Reading the interface of a minibinder against a helix-turn-helix regulator

The target was a helix-turn-helix transcriptional regulator from Bacteroidota, possibly one domain of a larger protein. Its binding site was largely helical, with a neighboring loop.

Target sequence: MIENVCHKKEIMAIHDSMDVLSGKWKISILSSMCYYKERRFSDILNDLKGISNKQLSKELKELEQNKLVERTVLNTQPVAVNYKLTEYGWTLQDIIYNLANWGEKHRQVIFGDR

Starting minibinder, 93 residues: SLEALLRRLAAAEDQQQFASALLRALHVVIMDDSLSEAQREERVREVNRFALEVARSRSGEQRRDFVHALSIIFRMYQAPEDQRRELAEIANQ

The two are predicted to dock like this:
């Protein structure tokens, strides 16, 4: 009983994480923001080869809804929009590093010796 | 504090300790609202330089591990080109 409850809680927590972070782009978007206090839409777009404007806008909106990214409209002419990681979003920094580290090791396993 | 994190970076014994201390040090600098944009950029470069020096001071598997961690972090965070070149030089030593 108790063991089964703990295992189910871990599985559900993993599912919650994937509900927020899954997909082709979200981890890469967060990674492109981890070195900067804030970024413009175009900065992120340039970092992510192959993403469309529409897709990036959608992904950023979802990250904002999950409180990982903050969008700020600047009172400038023309109007500018900045994106930054929230304090909560920055808690993903170690996870992103470890995922990248694992991915490079995985590549060595699949393609050999490196 | 940044100073404490840099001390932990210098004392790191494995890749995970090194990467964690570096990432936290970068976070502290990036989020410091008291810094101007130019000051922030300079402090990030100083943190990167310190991390490069730590990796340079090591040998064998430990140096390879720290160089590997730096290669990931510098690539993900788009470190300045001159610091990426310095990393490549350390990797060849």
């Amino acid at each position: 009983m108790i063991e089964n409850v703990c295992h189910k809680k871990e599985i559900m927590a993993i599912h919650d994480s994937m509900d927020v972070l899954s997909g082709k782009w979200k981890i890469s978007i967060l990674s492109s923001m981890c070195y900067y206090k804030e970024r413009r839409f175009s900065d992120i777009l340039n970092d992510l080869k192959g993403i469309s404007n529409k897709q990036l806008s959608k992904e950023l909106k979802e990250l904002e809804q999950n409180k990982l990214v903050e969008r700020t409209v600047l009172n400038t002419q023309p109007v500018a929009v900045n994106y930054k990681l929230t304090e909560y979003g920055w808690t993903l920094q170690d996870i992103i590093y470890n995922l990248a580290n694992w991915g490079e090791k995985h590549r060595q396993v699949i393609f050999g010796d490196r | 504090s940044l100073e404490a994190l840099l001390r932990r970076l210098a004392a790191a014994e494995d890749q995970q300790q090194f990467a964690s201390a570096l990432l936290r040090a970068l976070h502290v600098v990036i989020m410091d609202d008291s810094l101007s944009e130019a000051q922030r950029e300079e402090r990030v470069r100083e943190v990167n330089r310190f991390a490069l020096e730590v990796a340079r001071s090591r040998s064998g598997e430990q140096r390879r591990d720290f160089v590997h961690a730096l290669s990931i972090i510098f690539r993900m965070y788009q470190a300045p080109e001159d610091q990426r070149r310095e990393l490549a030089e350390i990797a060849n030593q």

On the target, a helical stretch presented W90, Q93, D94, I96, Y97, A100, N101, E104 and K105, while the loop supplied Y35, Y36 and K37. The binder faced this surface mainly with helices 2 and 4. Nothing here was made or assayed, so every structure and binding effect is a prediction. Each round began from the best design so far and was compared with it. All substitutions are in the binder.

1. The first round was H27→N/N48→S/I73→F/A79→G. Binder H27 had rested on target W90 and I73 on target Y97, while N48 and A79 only grazed target Y35. The combination was predicted to diminish binding and was dropped. The variant could not be placed reliably on the target. Losing a ring against tryptophan may have mattered, but no substitution could be singled out.

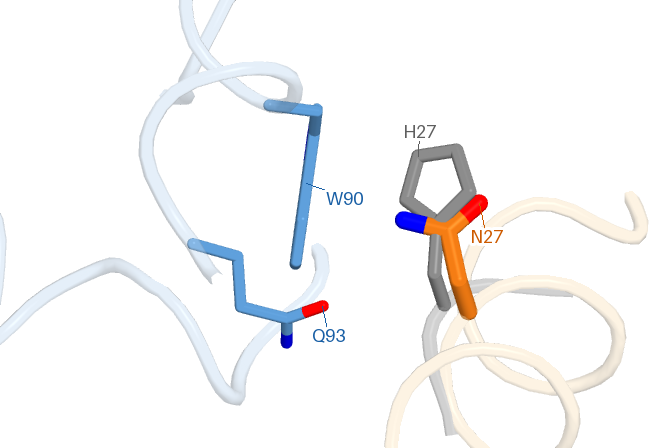
H27→N near target W90 and Q93, with the old side chain in gray, the new one in orange and target residues in blue. These views use one predicted model apiece and draw its polar contacts as dashes; the description keeps to bonds found in a majority of the models.

2. Next came A19→E/S20→R/L26→Y/I72→Y. A19 had sat against target Y97, and I72 among target Y97, A100, N101 and E104. S20 brushed target D94, and L26 had no consistent partner. This set was predicted to be very damaging, and it gave no dependable complex. Every replacement was larger than the original, so crowding around Y97 was one plausible cause.

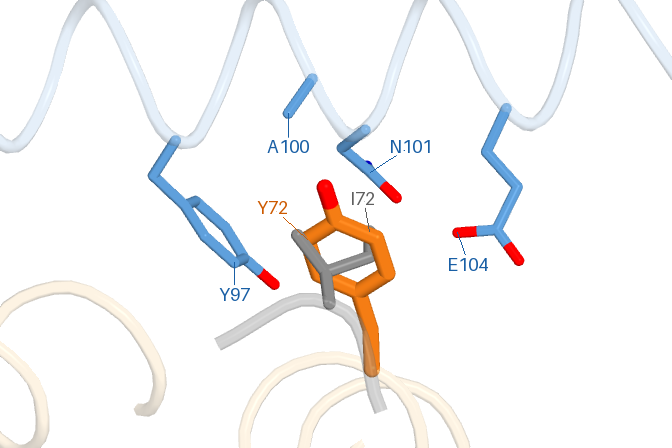
I72→Y with target Y97, A100, N101 and E104.

3. L23→A/L26→Y/R75→L/M76→D changed both interface helices. L23 had covered target Q93 and Y97, R75 formed a salt bridge with target E104, and M76 touched target I96; L26 made no lasting contact. The result was predicted to diminish binding sharply, and the binding geometry became uncertain. Reduced hydrophobic cover, a lost charge pair and a carboxylate beside isoleucine could each have contributed.

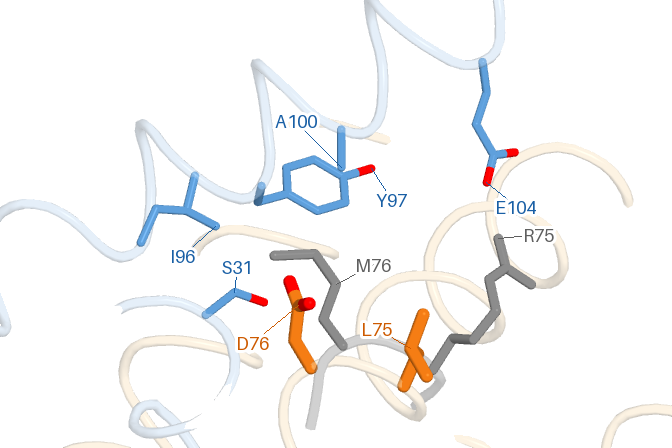
M76→D and R75→L, overlaid on the earlier design's pose, with target S31, I96, Y97, A100 and E104.

4. Q15→L was tried alone. The glutamine had hydrogen-bonded to target Y97 and N101. Leucine was predicted to be very harmful, and no trustworthy complex emerged. It has no polar atoms in its side chain, so it probably put a greasy group against a hydroxyl and an amide that needed hydrogen-bond partners.

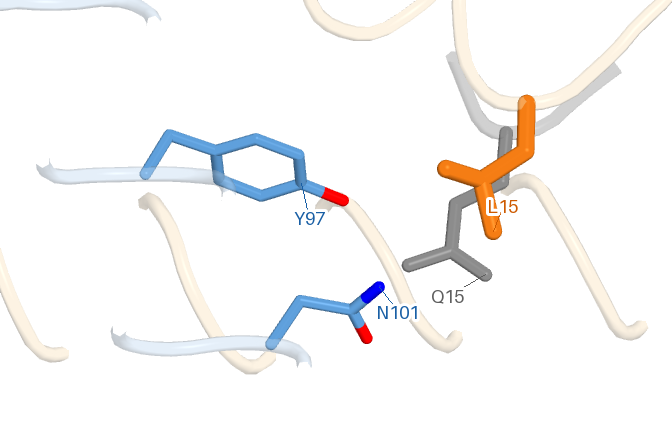
Q15→L beside target Y97 and N101.

5. L23→I moved the branch point of the side chain lying over target Q93 and Y97. It was predicted to be tolerated, with no real gain, so leucine stayed. Isoleucine kept both contacts, as might be expected from its similar size and character. Elsewhere, binder H27 gained a hydrogen bond to target E87 and binder Y77 reached target W90, without an overall benefit.

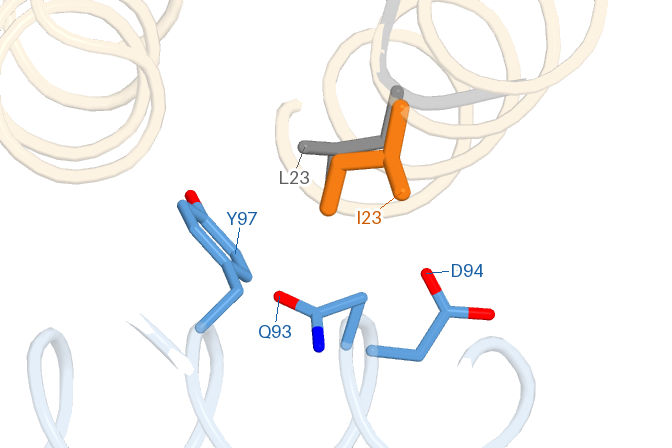
L23→I with target Q93, D94 and Y97.

6. I73→F put an aromatic ring where isoleucine had touched target Y97. This was predicted to be harmless but no improvement, and it was not kept. The phenylalanine met target Y35 instead. Binder L23 traded Y97 for D94, L26 reached Y35, and H27 hydrogen-bonded to E87. Gains and losses apparently balanced, which also suggested that I73→F alone did not explain round 1.

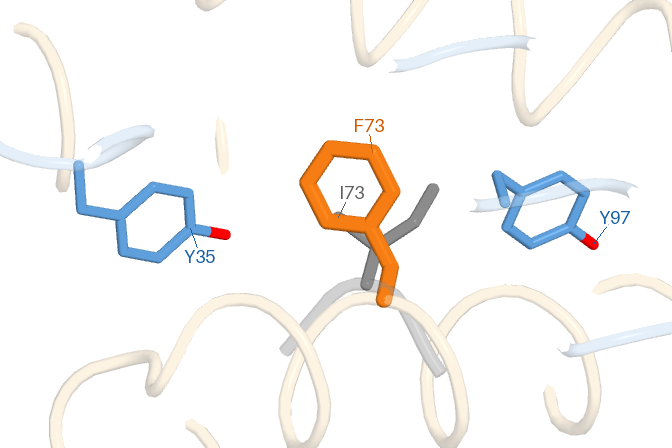
I73→F with target Y35 and Y97.

7. This round combined A19→L/A69→L/R75→H/Y77→H. Both alanines had faced target Y97, and R75 paired with target E104. Y77 lay against target C34 and Y35 and hydrogen-bonded to Q93. Together the substitutions were predicted to diminish binding greatly, leaving no credible docked arrangement. Two leucines may have overfilled the space around Y97, and mostly uncharged histidine would be a poor stand-in for arginine in a salt bridge.

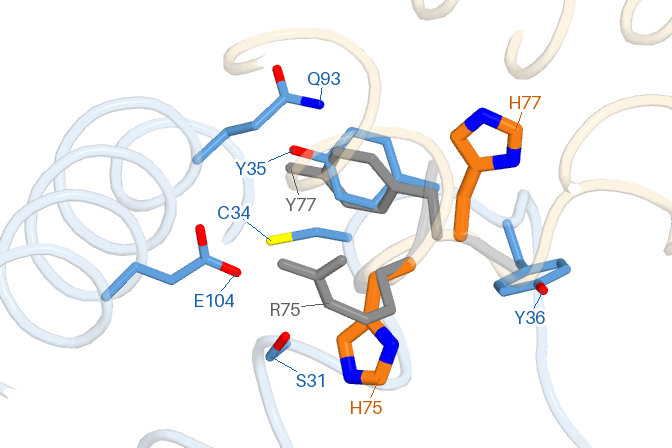
Y77→H and R75→H with target S31, C34, Y35, Y36, Q93 and E104.

8. M76→L replaced the methionine touching target I96. It was predicted to leave binding about unchanged, and the starting design remained the best so far. Leucine kept I96 and also reached target A100. This nonpolar patch seemed to accept either hydrophobic side chain.

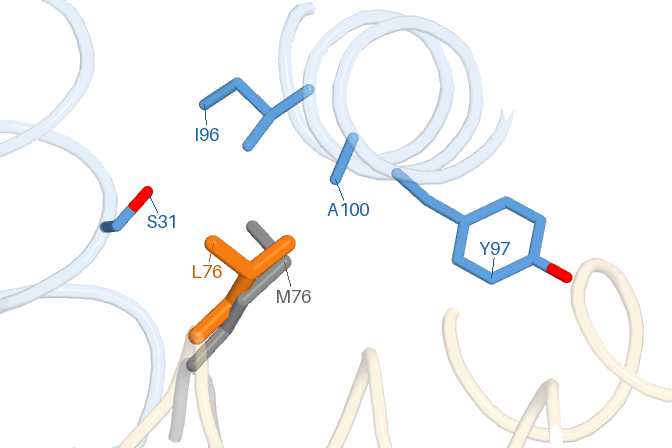
M76→L with target S31, I96, Y97 and A100.

9. The next set was Q15→G/Q16→S/S20→Q/I72→Q. Q15 had hydrogen-bonded to target Y97 and N101, Q16 and S20 skimmed target N98 and D94 respectively, and I72 touched target Y97, A100, N101 and E104. The set was predicted to be damaging and was discarded. G15 and S16 made no persistent contacts, and Q20 still only brushed D94. Q72 hydrogen-bonded to the backbone of Y97 and stayed against Y97 and N101, but lost A100 and E104. Binder H68 also lost E104. The new hydrogen bond probably could not repay these losses.

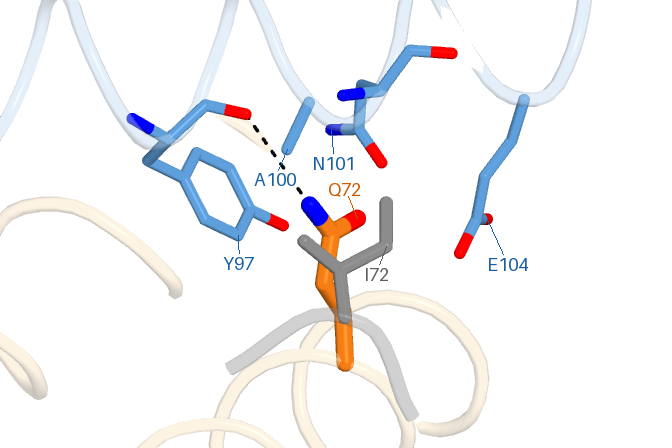
I72→Q with target Y97, A100, N101 and E104.

10. A69→M lengthened a small side chain that sat against target Y97. By itself, it was predicted to be severely harmful, and the model no longer settled on a bound position. The likely explanation was a lack of room for much more than a methyl group, which also fit the leucine tried here in round 7.

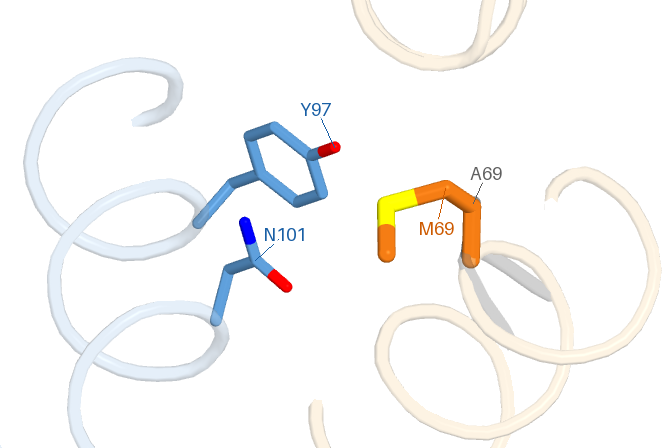
A69→M beside target Y97 and N101.

11. N48→F changed a helix 3 residue that had only glanced against target Y35. The substitution was predicted to be neutral and was not carried forward. The ring found no regular partner, suggesting that this position lay outside the useful interface. Binder L23 picked up target D94 and H27 hydrogen-bonded to E87, while I30 lost K37.

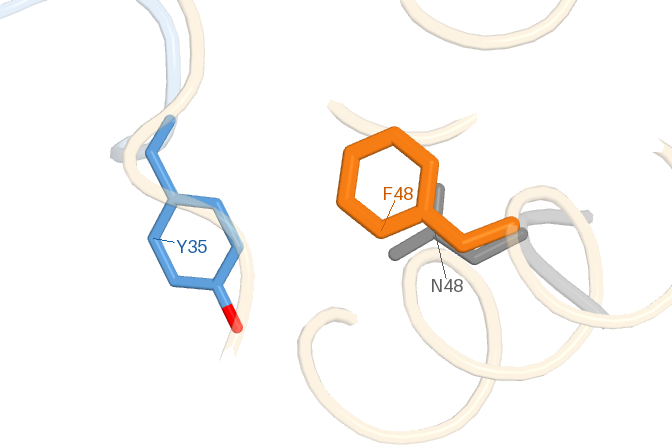
N48→F with target Y35.

12. H68→F/Q78→H altered opposite ends of the helix 4 region. H68 had hydrogen-bonded to target N101 and touched E104, and Q78 had hydrogen-bonded to target D47. The pair was predicted to boost binding and became the best design so far. F68 lay against E104 and K105, H78 stayed in contact with D47, and binder Y77 lost its hydrogen bond to Q93. Phenylalanine may have gained by covering the aliphatic stems of glutamate and lysine, although neither substitution was tried separately.

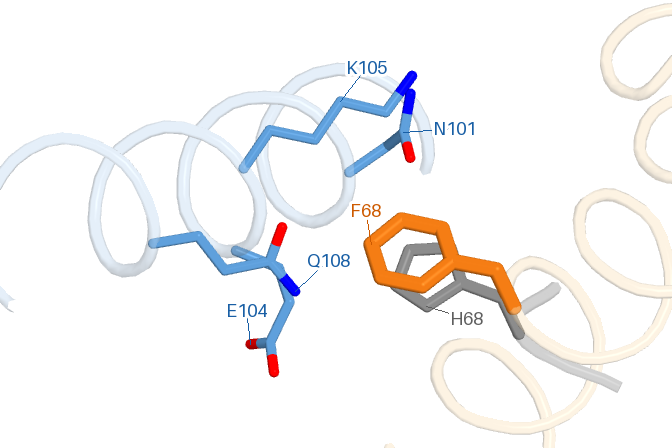
H68→F with target N101, E104, K105 and Q108.

13. On that new background came S20→E/L23→R/I30→A/I73→V. L23 had touched target Y35, Q93 and Y97, I30 spanned target Y35, Y36, K37 and W90, and I73 met target Y97. S20 had no stable partner. This was predicted to be highly damaging, with no reliable complex, and was set aside. Shrinking two isoleucines and putting a charge among the aromatic rings may have undermined the hydrophobic center.

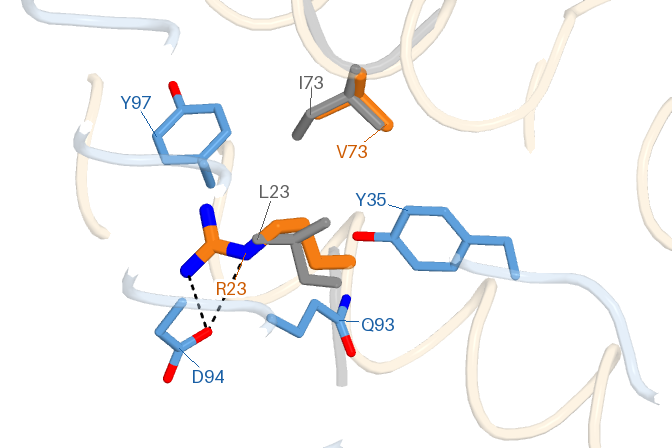
L23→R and I73→V with target Y35, Q93, D94 and Y97.

14. Y77→A removed a ring that had leaned on target Y35. It was predicted to be advantageous and was carried forward. Alanine still touched Y35, while binder M76 lost target I96 and Y97. The contacts did not explain the gain. Perhaps the smaller residue let the surfaces seat more comfortably.

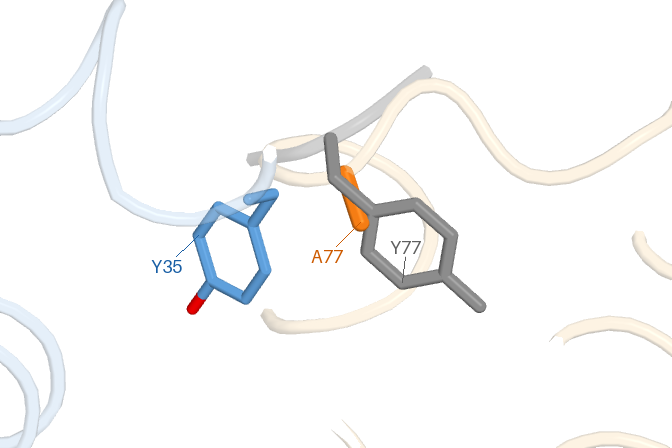
Y77→A beside target Y35.

15. Q15→E/L23→Y/L26→V/E81→P followed. Q15 had hydrogen-bonded to target Y97 and N101, and L23 by now touched target Y35, Q93, D94 and Y97. Neither L26 nor E81 engaged the target consistently. The set was predicted to be helpful and became the best design so far. E15 kept the hydrogen bonds and added a salt bridge to target K105. Y23 kept leucine's contacts and added a hydrogen bond to D94. V26 grazed Y35, and P81 stayed clear of the interface. Binder R40 gained contact with K37 and M76 regained I96, while M31 lost W90. The new polar interactions were the likeliest source of the gain, though their shares could not be separated.

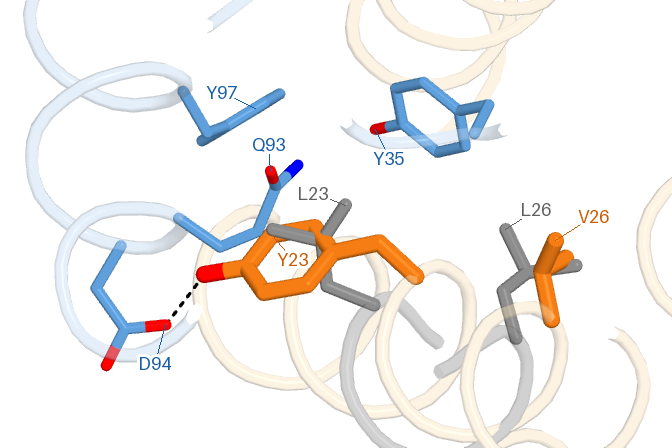
L23→Y and L26→V with target Y35, Q93, D94 and Y97.

16. E15→Y/Y23→F revisited two of those positions. E15 had linked target Y97, N101 and K105, and Y23 lay over target Y35, Q93, D94 and Y97 with a hydrogen bond to D94. The pair was predicted to diminish binding drastically, and the binder's placement was unresolved. Both the carboxylate at 15 and the hydroxyl at 23 were gone. Since earlier designs had docked with nonpolar residues at 23, the bulky ring at 15 was the stronger suspect.

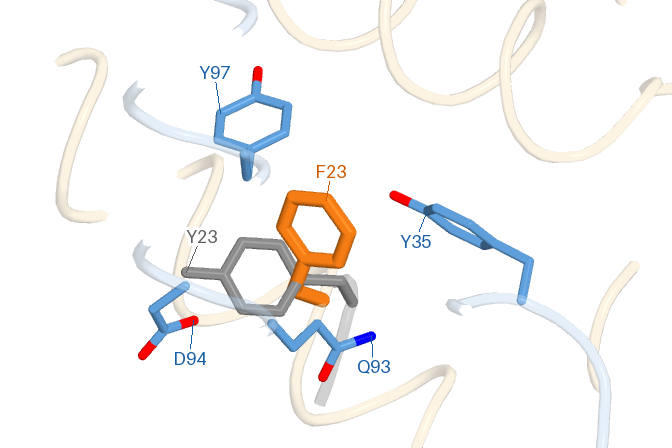
Y23→F with target Y35, Q93, D94 and Y97.

17. Y23→T/H27→V swapped two rings for small branched side chains. Y23 had covered target Y35, Q93, D94 and Y97 and hydrogen-bonded to D94, while H27 both touched and hydrogen-bonded to target W90. This was predicted to be harmful and was not kept. T23 hydrogen-bonded to Y35 and retained Q93, but no longer reached D94 or Y97. V27 touched W90 without the hydrogen bond. Binder M31 gained K37 and W90, whereas R40 lost K37 and M76 lost I96. The shorter side chains probably left too much of the site uncovered.

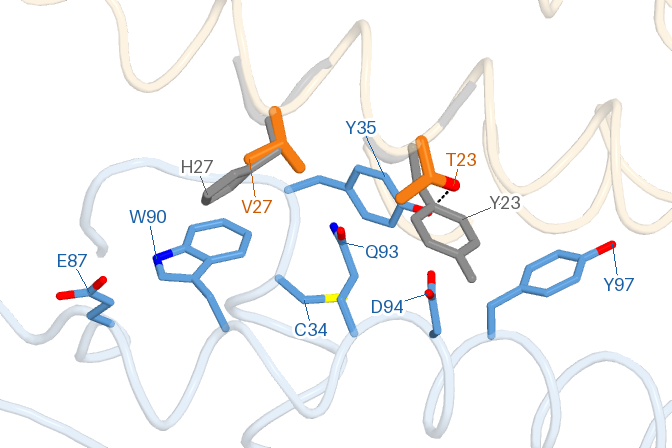
Y23→T and H27→V with target C34, Y35, E87, W90, Q93, D94 and Y97.

The overall best was the design from round 15, carrying Q15→E/L23→Y/L26→V/H68→F/Y77→A/Q78→H/E81→P. It was predicted to bind far better than the starting design, and its interface was modelled with confidence.

Final sequence: SLEALLRRLAAAEDEQQFASALYRAVHVVIMDDSLSEAQREERVREVNRFALEVARSRSGEQRRDFVFALSIIFRMAHAPPDQRRELAEIANQ

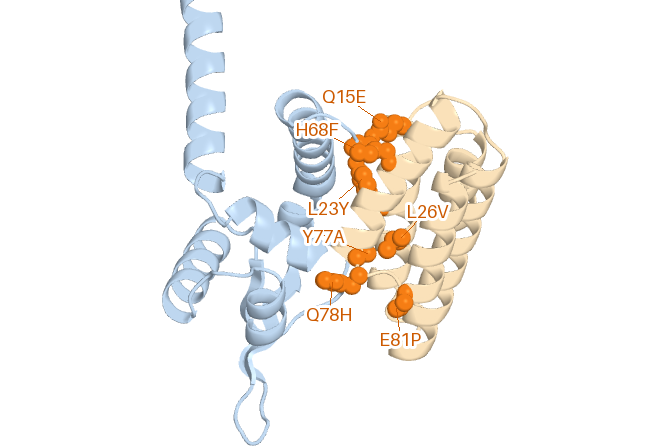
The whole final complex, with the target in pale blue, the binder in pale orange and side chains that differ from the start as orange spheres.

The predictions favored a close fit around target Y97, with hydrophobic binder residues at 72 and 73 and alanines at 19 and 69. At binder position 23 they favored a side chain large enough to reach from target Y35 to Y97, with tyrosine adding a hydrogen bond to D94. Binder I30 covered the target loop, H27 met target W90, and either methionine or leucine at 76 suited target I96. Alanine was preferred over tyrosine at 77, and phenylalanine at 68 was favored together with histidine at 78.

Around that center, the predictions favored matched polar groups, above all a glutamate or glutamine at binder position 15 for target Y97 and N101, with glutamate also reaching K105. In the final model, binder R24, D33 and R75 formed salt bridges with target D94, K37 and E104 respectively, and H78 hydrogen-bonded to target D47, although none of these was tested in isolation. The clearest things to avoid were a hydrophobic side chain at 15 and extra bulk at 69. Less certainly, because the evidence came from combined substitutions, the predictions also disfavored enlarging 19, shrinking 23 or 30, replacing I72 with a polar residue, and putting a charge at 23 or 76.